# Remodelling a nanobody at the acidic cleft of VapC

The target is the bacterial ribonuclease VapC, and the binder is a nanobody, numbered sequentially along the chain shown.

Target sequence: MIALDTNILVYAHRGEMPLHPQAKALLIELVRSGRPWALPWACVHEFLVVVTQTVFRPPSTLAQAFDAIEAIVATGTAQLIGEGPRHLARLREQVERSGITGSRLFDARIAAICLANGVKELWSIDRDFSRFPDLKVVNPLVR

Starting nanobody: DVQLQASGGGSVQAGGSLRLSCVASQNLGGFHSIGWYRQVPGSQRERVALIRFVRIYYAGSVEGRFTISRDNAKNSIYLQMNNLKPEDSAVYYCRARDENTYWGQGTQVTVSS

In silico complex, binder last:
Amino acid sequence: MIALDTNILVYAHRGEMPLHPQAKALLIELVRSGRPWALPWACVHEFLVVVTQTVFRPPSTLAQAFDAIEAIVATGTAQLIGEGPRHLARLREQVERSGITGSRLFDARIAAICLANGVKELWSIDRDFSRFPDLKVVNPLVR
Amino acid sequence: DVQLQASGGGSVQAGGSLRLSCVASQNLGGFHSIGWYRQVPGSQRERVALIRFVRIYYAGSVEGRFTISRDNAKNSIYLQMNNLKPEDSAVYYCRARDENTYWGQGTQVTVSS
């Protein structure tokens, strides 16, 4: 089972993004494939923050942003995953093995959420995502 | 065609401050990553600070001393560099990334003892 990173959601939502058609097609294929896939709640929160900011002109409204997430949830194919009771222990394990401190802890948060839920592959266009021994980061929008 | 225009470099004594600016030719929302790299002669460019949507990344050697920020209305990002050390001396490059990578021209920062 794979998880989607925030950037895939943003690309699928905003038509001006360079790979918007590809990101939208990817989401459609994930839903139509019938295979389960994961969506970290941390990435949903980041999506809502990013698309409602003035970096987009005009920014998405709150209604547009929530409607986009609700449409994904309504498909019934995405498993929403988050911090569980053992998150702190999983987070510590990943940051100690990776030597991650400070500002990089957001990436470690995502990795810990994924690994604690049995997700070992994150789909992301972000080649600056931190490296974790047990999490493979793949860009699904390039050949 | 994406263009990045960096400025604000200069010479300063150790302990001093500088502020770098970078203006993009387009809206910053088109990039999933934008920020600063630096290079000393004979070395590879190293990552200094990035804004990756809400995620802010700093190199360990600069964390707590440097602050990246942006002004979306001006299509600009900034690097506030405080408590500068001689080892911070380098050419600083603005970099933006969508599927492609775009580099600005470098701006020299020189920190003297």

No nanobody described here was made or assayed; the structures, contacts and effects on binding are all computed.

The modelled site combines a cluster of acidic target residues (D5, E46, D107, D126 and D128) with nonpolar ones, among them V10, V49, V50 and F106. Basic target residues, R57, R104 and R127, lie around it. In the starting model, CDR2 of the nanobody supplies much of the contact. Its R52 and R55 face the acids, F53 packs on target N7, V10 and V50, and V54 lies against target E46, V49 and F106. CDR1 touches the target through H32 and S33, while R95, R97, D98 and E99 of CDR3 reach target residues around P18, L19, R127 and D128. Each mutant below is compared with the parent, meaning the best design up to that point.

1. The first mutant was N27D + R55S. In the parent, N27 in CDR1 only grazed target V55 and R57. R55 in CDR2 was far more engaged: it formed salt bridges with target D5, E46 and D107, hydrogen-bonded to T6 and packed on E46 and F106. The double mutant is predicted to weaken binding severely, and the parent was kept. No reliable placement of the mutant on the target emerged, so its new contacts cannot be described. Serine has neither the charge nor the reach of arginine, which may explain the loss, but the pair does not separate R55S from N27D.

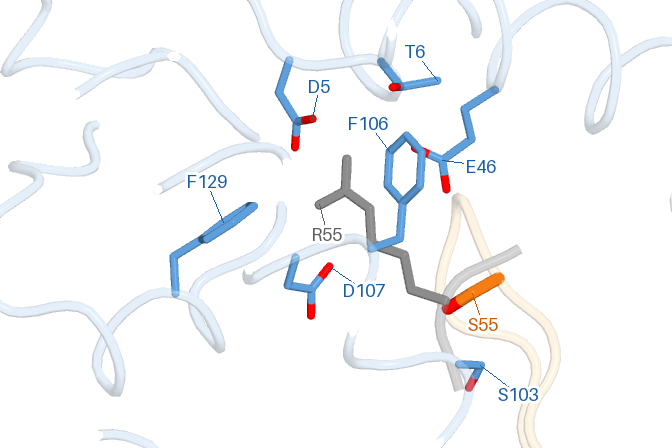
R55S in the N27D + R55S mutant, with the old side chain in gray, the new one in orange and target residues D5, T6, E46, S103, F106, D107 and F129 in blue. The close-ups each come from a single predicted structure, whose polar contacts are dashed; a bond that most other predictions lack is treated as absent in the text.

2. The next mutant, R55K + R97I, changed CDR2 and CDR3 together. R55 had the acidic contacts just described. R97 packed on target R127, a residue of like charge, and formed a salt bridge with D128. Predicted affinity is lower, and the parent stayed in place. K55 kept salt bridges with target E46 and D107 but lost the one with D5 and the hydrogen bond to T6, while I97 made only slight contact with R127 and D128. Lysine preserves the charge but not arginine's broader polar group, a likely part of the loss; the share due to R97I is unknown.

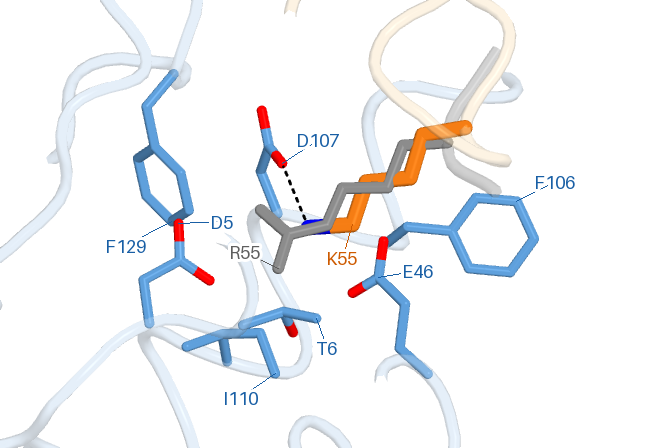
R55K in the R55K + R97I mutant, shown with target residues D5, T6, E46, F106, D107, I110 and F129.

3. D98N replaced a charged CDR3 side chain with a neutral one of nearly the same size. D98 packed on target P18. The mutation is predicted to be neutral, and the parent was not replaced. N98 lay lightly against target Y11 and P18, and neighbouring E99 now packed on P18 as well. Since D98 had no charged partner on the target, losing its charge probably cost little.

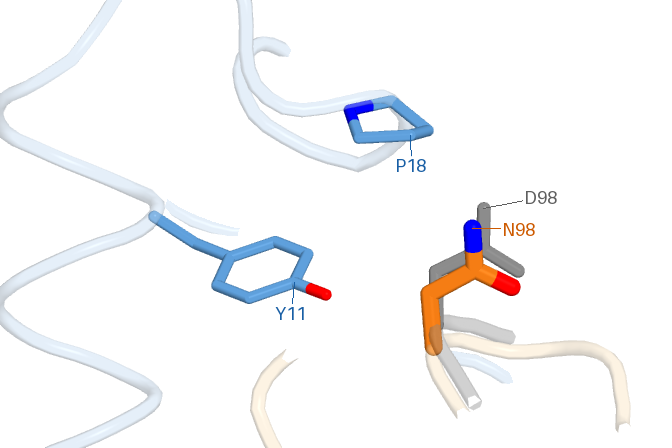
D98N beside target residues Y11 and P18.

4. N27G removed a CDR1 side chain altogether. N27 made only marginal contact with target V55 and R57. No meaningful change in affinity is predicted, so the parent was retained. G27 had no lasting contact with the target, and with so little contact to lose, a small effect is unsurprising.

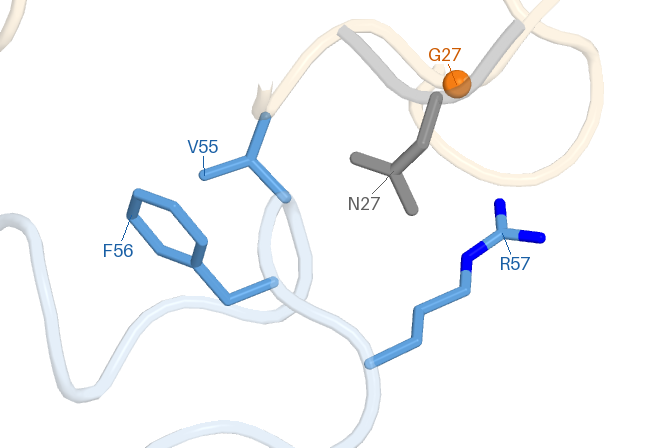
N27G near target residues V55, F56 and R57.

5. E99D + T101H altered two CDR3 positions. E99 packed on target L19 and V142, whereas T101 had no steady contact. This mutant, too, is predicted to be neutral, and the parent remained the reference. D99 still packed on L19 but no longer on V142, and H101 stayed clear of the target. Elsewhere, N27 packed on target R57, while R97 lost its salt bridge with D128. The shorter acid at position 99 seems to be tolerated, although the two mutations were not tested apart.

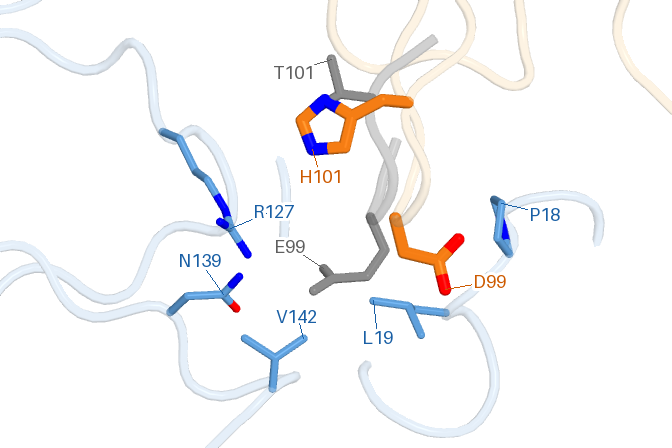
E99D and T101H with target residues P18, L19, R127, N139 and V142.

6. V54I enlarged a nonpolar CDR2 side chain slightly. V54 packed on target E46, V49 and F106, and its backbone hydrogen-bonded to E46. Predicted affinity is essentially unchanged, and the parent was kept. I54 reproduced all of these contacts. Isoleucine is nonpolar and only a little larger than valine, so the surface probably accommodates either.

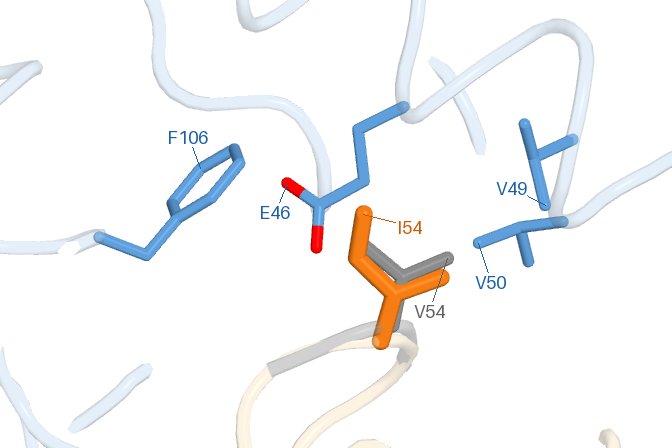
V54I against target residues E46, V49, V50 and F106.

7. H32R put a longer, positively charged side chain in CDR1. The side chain of H32 hydrogen-bonded to the backbone of target I125 and packed on the same residue. The mutation is expected to reduce affinity, and the parent was carried on. R32 kept both contacts but came close to target R127, and the salt bridge between the nanobody's R97 and target D128 disappeared. Repulsion between like charges is a plausible reason, even though N27 gained contacts with target R57.

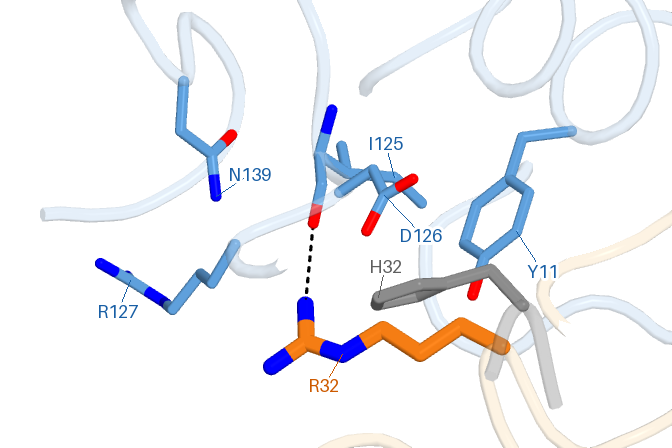
H32R with target residues Y11, I125, D126, R127 and N139.

8. R55H tested position 55 by itself. The parent's R55 still formed its salt bridges with target D5, E46 and D107, its hydrogen bond to T6 and its packing on E46 and F106. The mutation is predicted to be strongly deleterious, so the parent was unchanged. The model gave no dependable position for H55. Histidine is shorter than arginine and often uncharged, so it is probably a poor replacement among these acids. Here the effect belongs to position 55 alone.

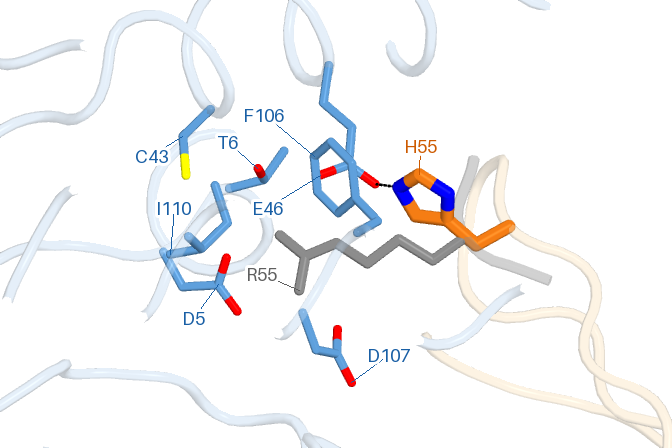
R55H with target residues D5, T6, C43, E46, F106, D107 and I110.

9. R55S + R97K combined a small neutral residue in CDR2 with a conservative change in CDR3. R55 occupied the acidic cluster, and R97 sat between target R127, which it packed on, and D128, its salt-bridge partner. Binding is predicted to be greatly weakened, and the parent was kept. Neither new side chain could be placed with confidence. Loss of the charge at position 55 is a reasonable suspect, but the contribution of R97K cannot be judged.

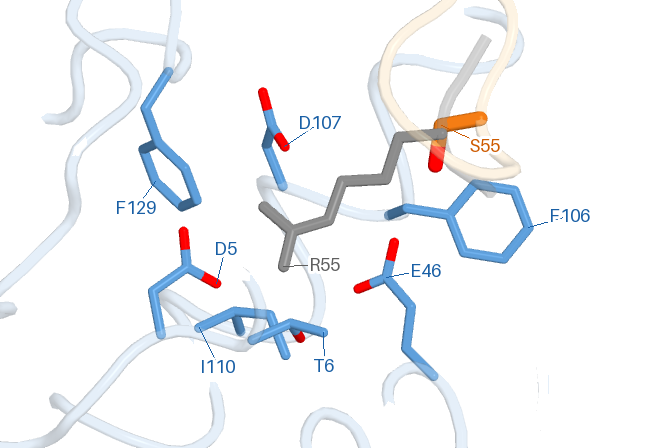
R55S in the R55S + R97K mutant, with target residues D5, T6, E46, F106, D107, I110 and F129.

10. R97F exchanged a charged CDR3 side chain for an aromatic one. R97 packed on target R127 despite their like charge and paired with D128. The mutation is predicted to strengthen binding, and this mutant became the new parent. F97 packed on R127 without bringing a second positive charge, which may outweigh the lost salt bridge. H32 also gained packing on target N7 and D126, while S33 lost its hydrogen bond to D128.

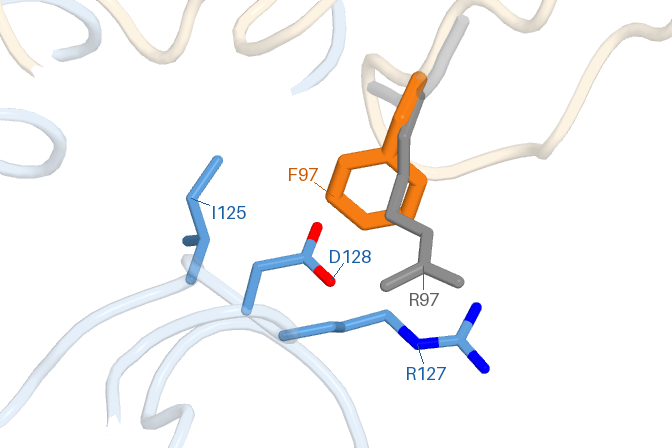
R97F with target residues I125, R127 and D128.

11. R52M + Y58N, built on the F97 parent, changed two CDR2 positions. R52 formed salt bridges with target D107 and D126 and packed on D128; the backbone of Y58 hydrogen-bonded to S103. The pair is predicted to be severely deleterious, and the F97 parent was retained. The model did not settle on a credible placement of either new residue. Methionine cannot replace arginine's charge, a likely handicap beside these acids, but Y58N may have contributed too.

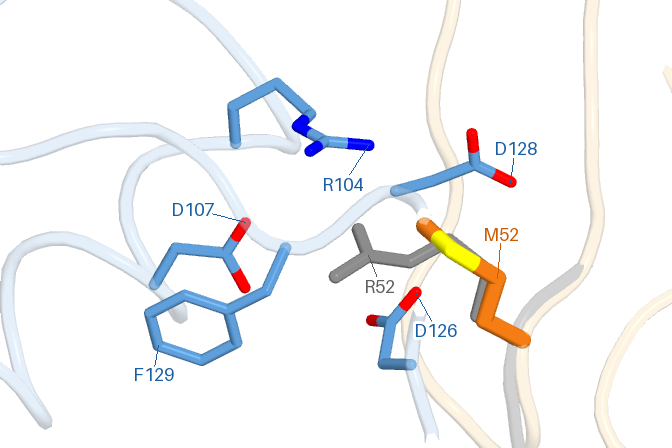
R52M in the R52M + Y58N mutant, with target residues R104, D107, D126, D128 and F129.

12. H32Y + L50Y introduced two tyrosines. In the parent, H32 hydrogen-bonded to target N7 and packed on N7, I125 and D126, while L50 in CDR2 packed on D128. Predicted affinity is much lower, and the parent was not replaced. Y32 actually gained a hydrogen bond to D126 and packing on Y11, but Y50 only brushed R104 and D128. V54 also lost its packing on F106, and R52 shifted its packing from D128 to D126. These mixed changes do not account for so large a loss, nor do they show which tyrosine was responsible.

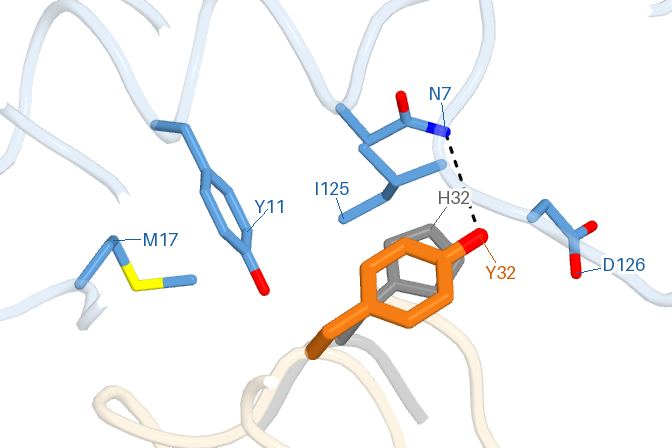
H32Y in the H32Y + L50Y mutant, with target residues N7, Y11, M17, I125 and D126.

13. F53W tried a larger aromatic residue in CDR2. F53 packed on target N7, V10 and V50. The mutation is predicted to weaken binding, leaving the parent in place. W53 kept those contacts and added Y11 and M17, yet neighbouring V54 lost its backbone hydrogen bond to E46 and its packing on F106. The extra bulk may have disturbed the neighbouring fit.

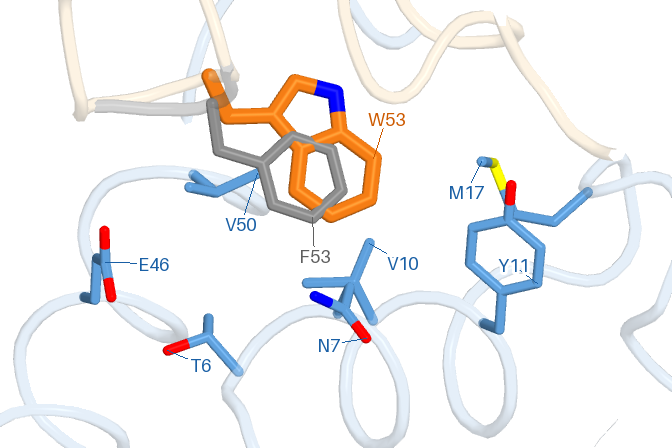
F53W with target residues T6, N7, V10, Y11, M17, E46 and V50.

14. V54F returned to the position where isoleucine had been tried. V54 packed on target E46, V49 and F106 and formed its backbone hydrogen bond to E46. Lower affinity is predicted, and the parent was kept. F54 retained the hydrogen bond and the packing on E46 and V49 but not that on F106. Phenylalanine is considerably larger than valine or isoleucine and is probably too bulky here.

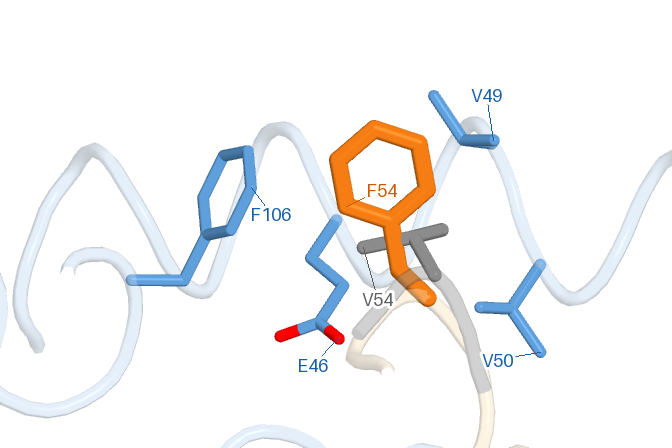
V54F with target residues E46, V49, V50 and F106.

15. N27S + S33R changed two CDR1 positions. N27 packed on target R57, and S33 made slight contact with D128. The mutant is expected to bind less well, and the parent stayed. R33 formed salt bridges with target D126 and D128, but it also lay close to R127. S27 hydrogen-bonded to the backbone of V55, while H32 lost its packing on N7 and D126. Crowding of positive charge near R127 may offset the new salt bridges, though the two mutations were not separated.

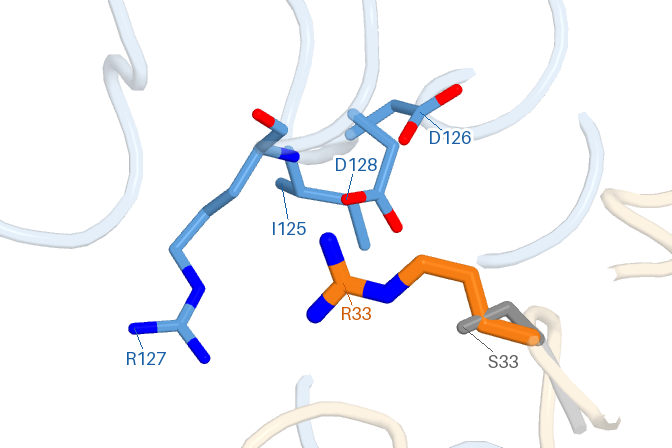
S33R in the N27S + S33R mutant, with target residues I125, D126, R127 and D128.

16. G30L + D98N joined a larger nonpolar residue in CDR1 to the CDR3 change seen earlier. G30 barely met target M17 and P18; D98 packed on P18, and its backbone hydrogen-bonded to Y11. The pair is predicted to be beneficial, and this mutant became the new parent. L30 packed on target E16, and N98 kept both contacts of D98. F53 also gained packing on T6, and N72 a hydrogen bond to T54. The nonpolar surface added by leucine may help. D98N alone had been neutral in the earlier parent, which points towards G30L without proving its role.

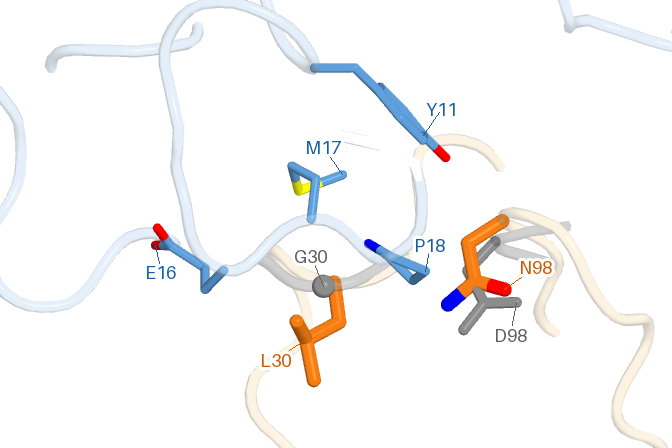
G30L and D98N with target residues Y11, E16, M17 and P18.

The best design overall is this last mutant, which carries G30L, R97F and D98N. Its predicted affinity is much higher than that of the starting nanobody, although the modelled interface is only moderately certain.

Final nanobody: DVQLQASGGGSVQAGGSLRLSCVASQNLGLFHSIGWYRQVPGSQRERVALIRFVRIYYAGSVEGRFTISRDNAKNSIYLQMNNLKPEDSAVYYCRAFNENTYWGQGTQVTVSS

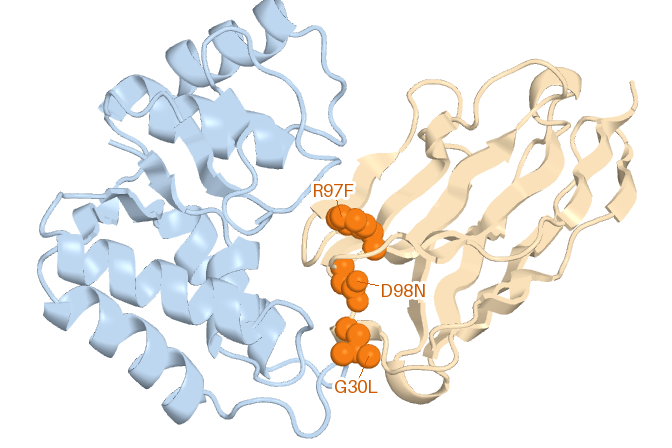
The whole final complex, with the target in pale blue, the nanobody in pale orange and the side chains that differ from the start as orange spheres.

What this target wants, as far as the predictions go, is positive charge placed precisely in its acidic cluster. Nanobody position 55 is the clearest case: arginine is favored, histidine alone was strongly deleterious, and lysine and serine did poorly in combinations. Arginine at position 52 probably matters for the same reason, though it was tested only alongside Y58N.

Next to these arginines, the nonpolar side chains must fit. Phenylalanine is favored over tryptophan at position 53, and valine or isoleucine over phenylalanine at position 54. Leucine at position 50 and histidine at position 32 are the safer choices, although their tyrosine replacements were tested only together.

Near target R127, the predictions favor an uncharged aromatic residue at position 97 and advise against arginine at position 32. Arginine at position 33 is also doubtful, with the caveat that N27S accompanied it. At the edge, position 98 accepts asparagine, position 27 tolerates glycine, and leucine at position 30 looks promising but unproven by itself. More contacts did not guarantee stronger predicted binding: F53W and H32Y + L50Y both gained some and still fared worse.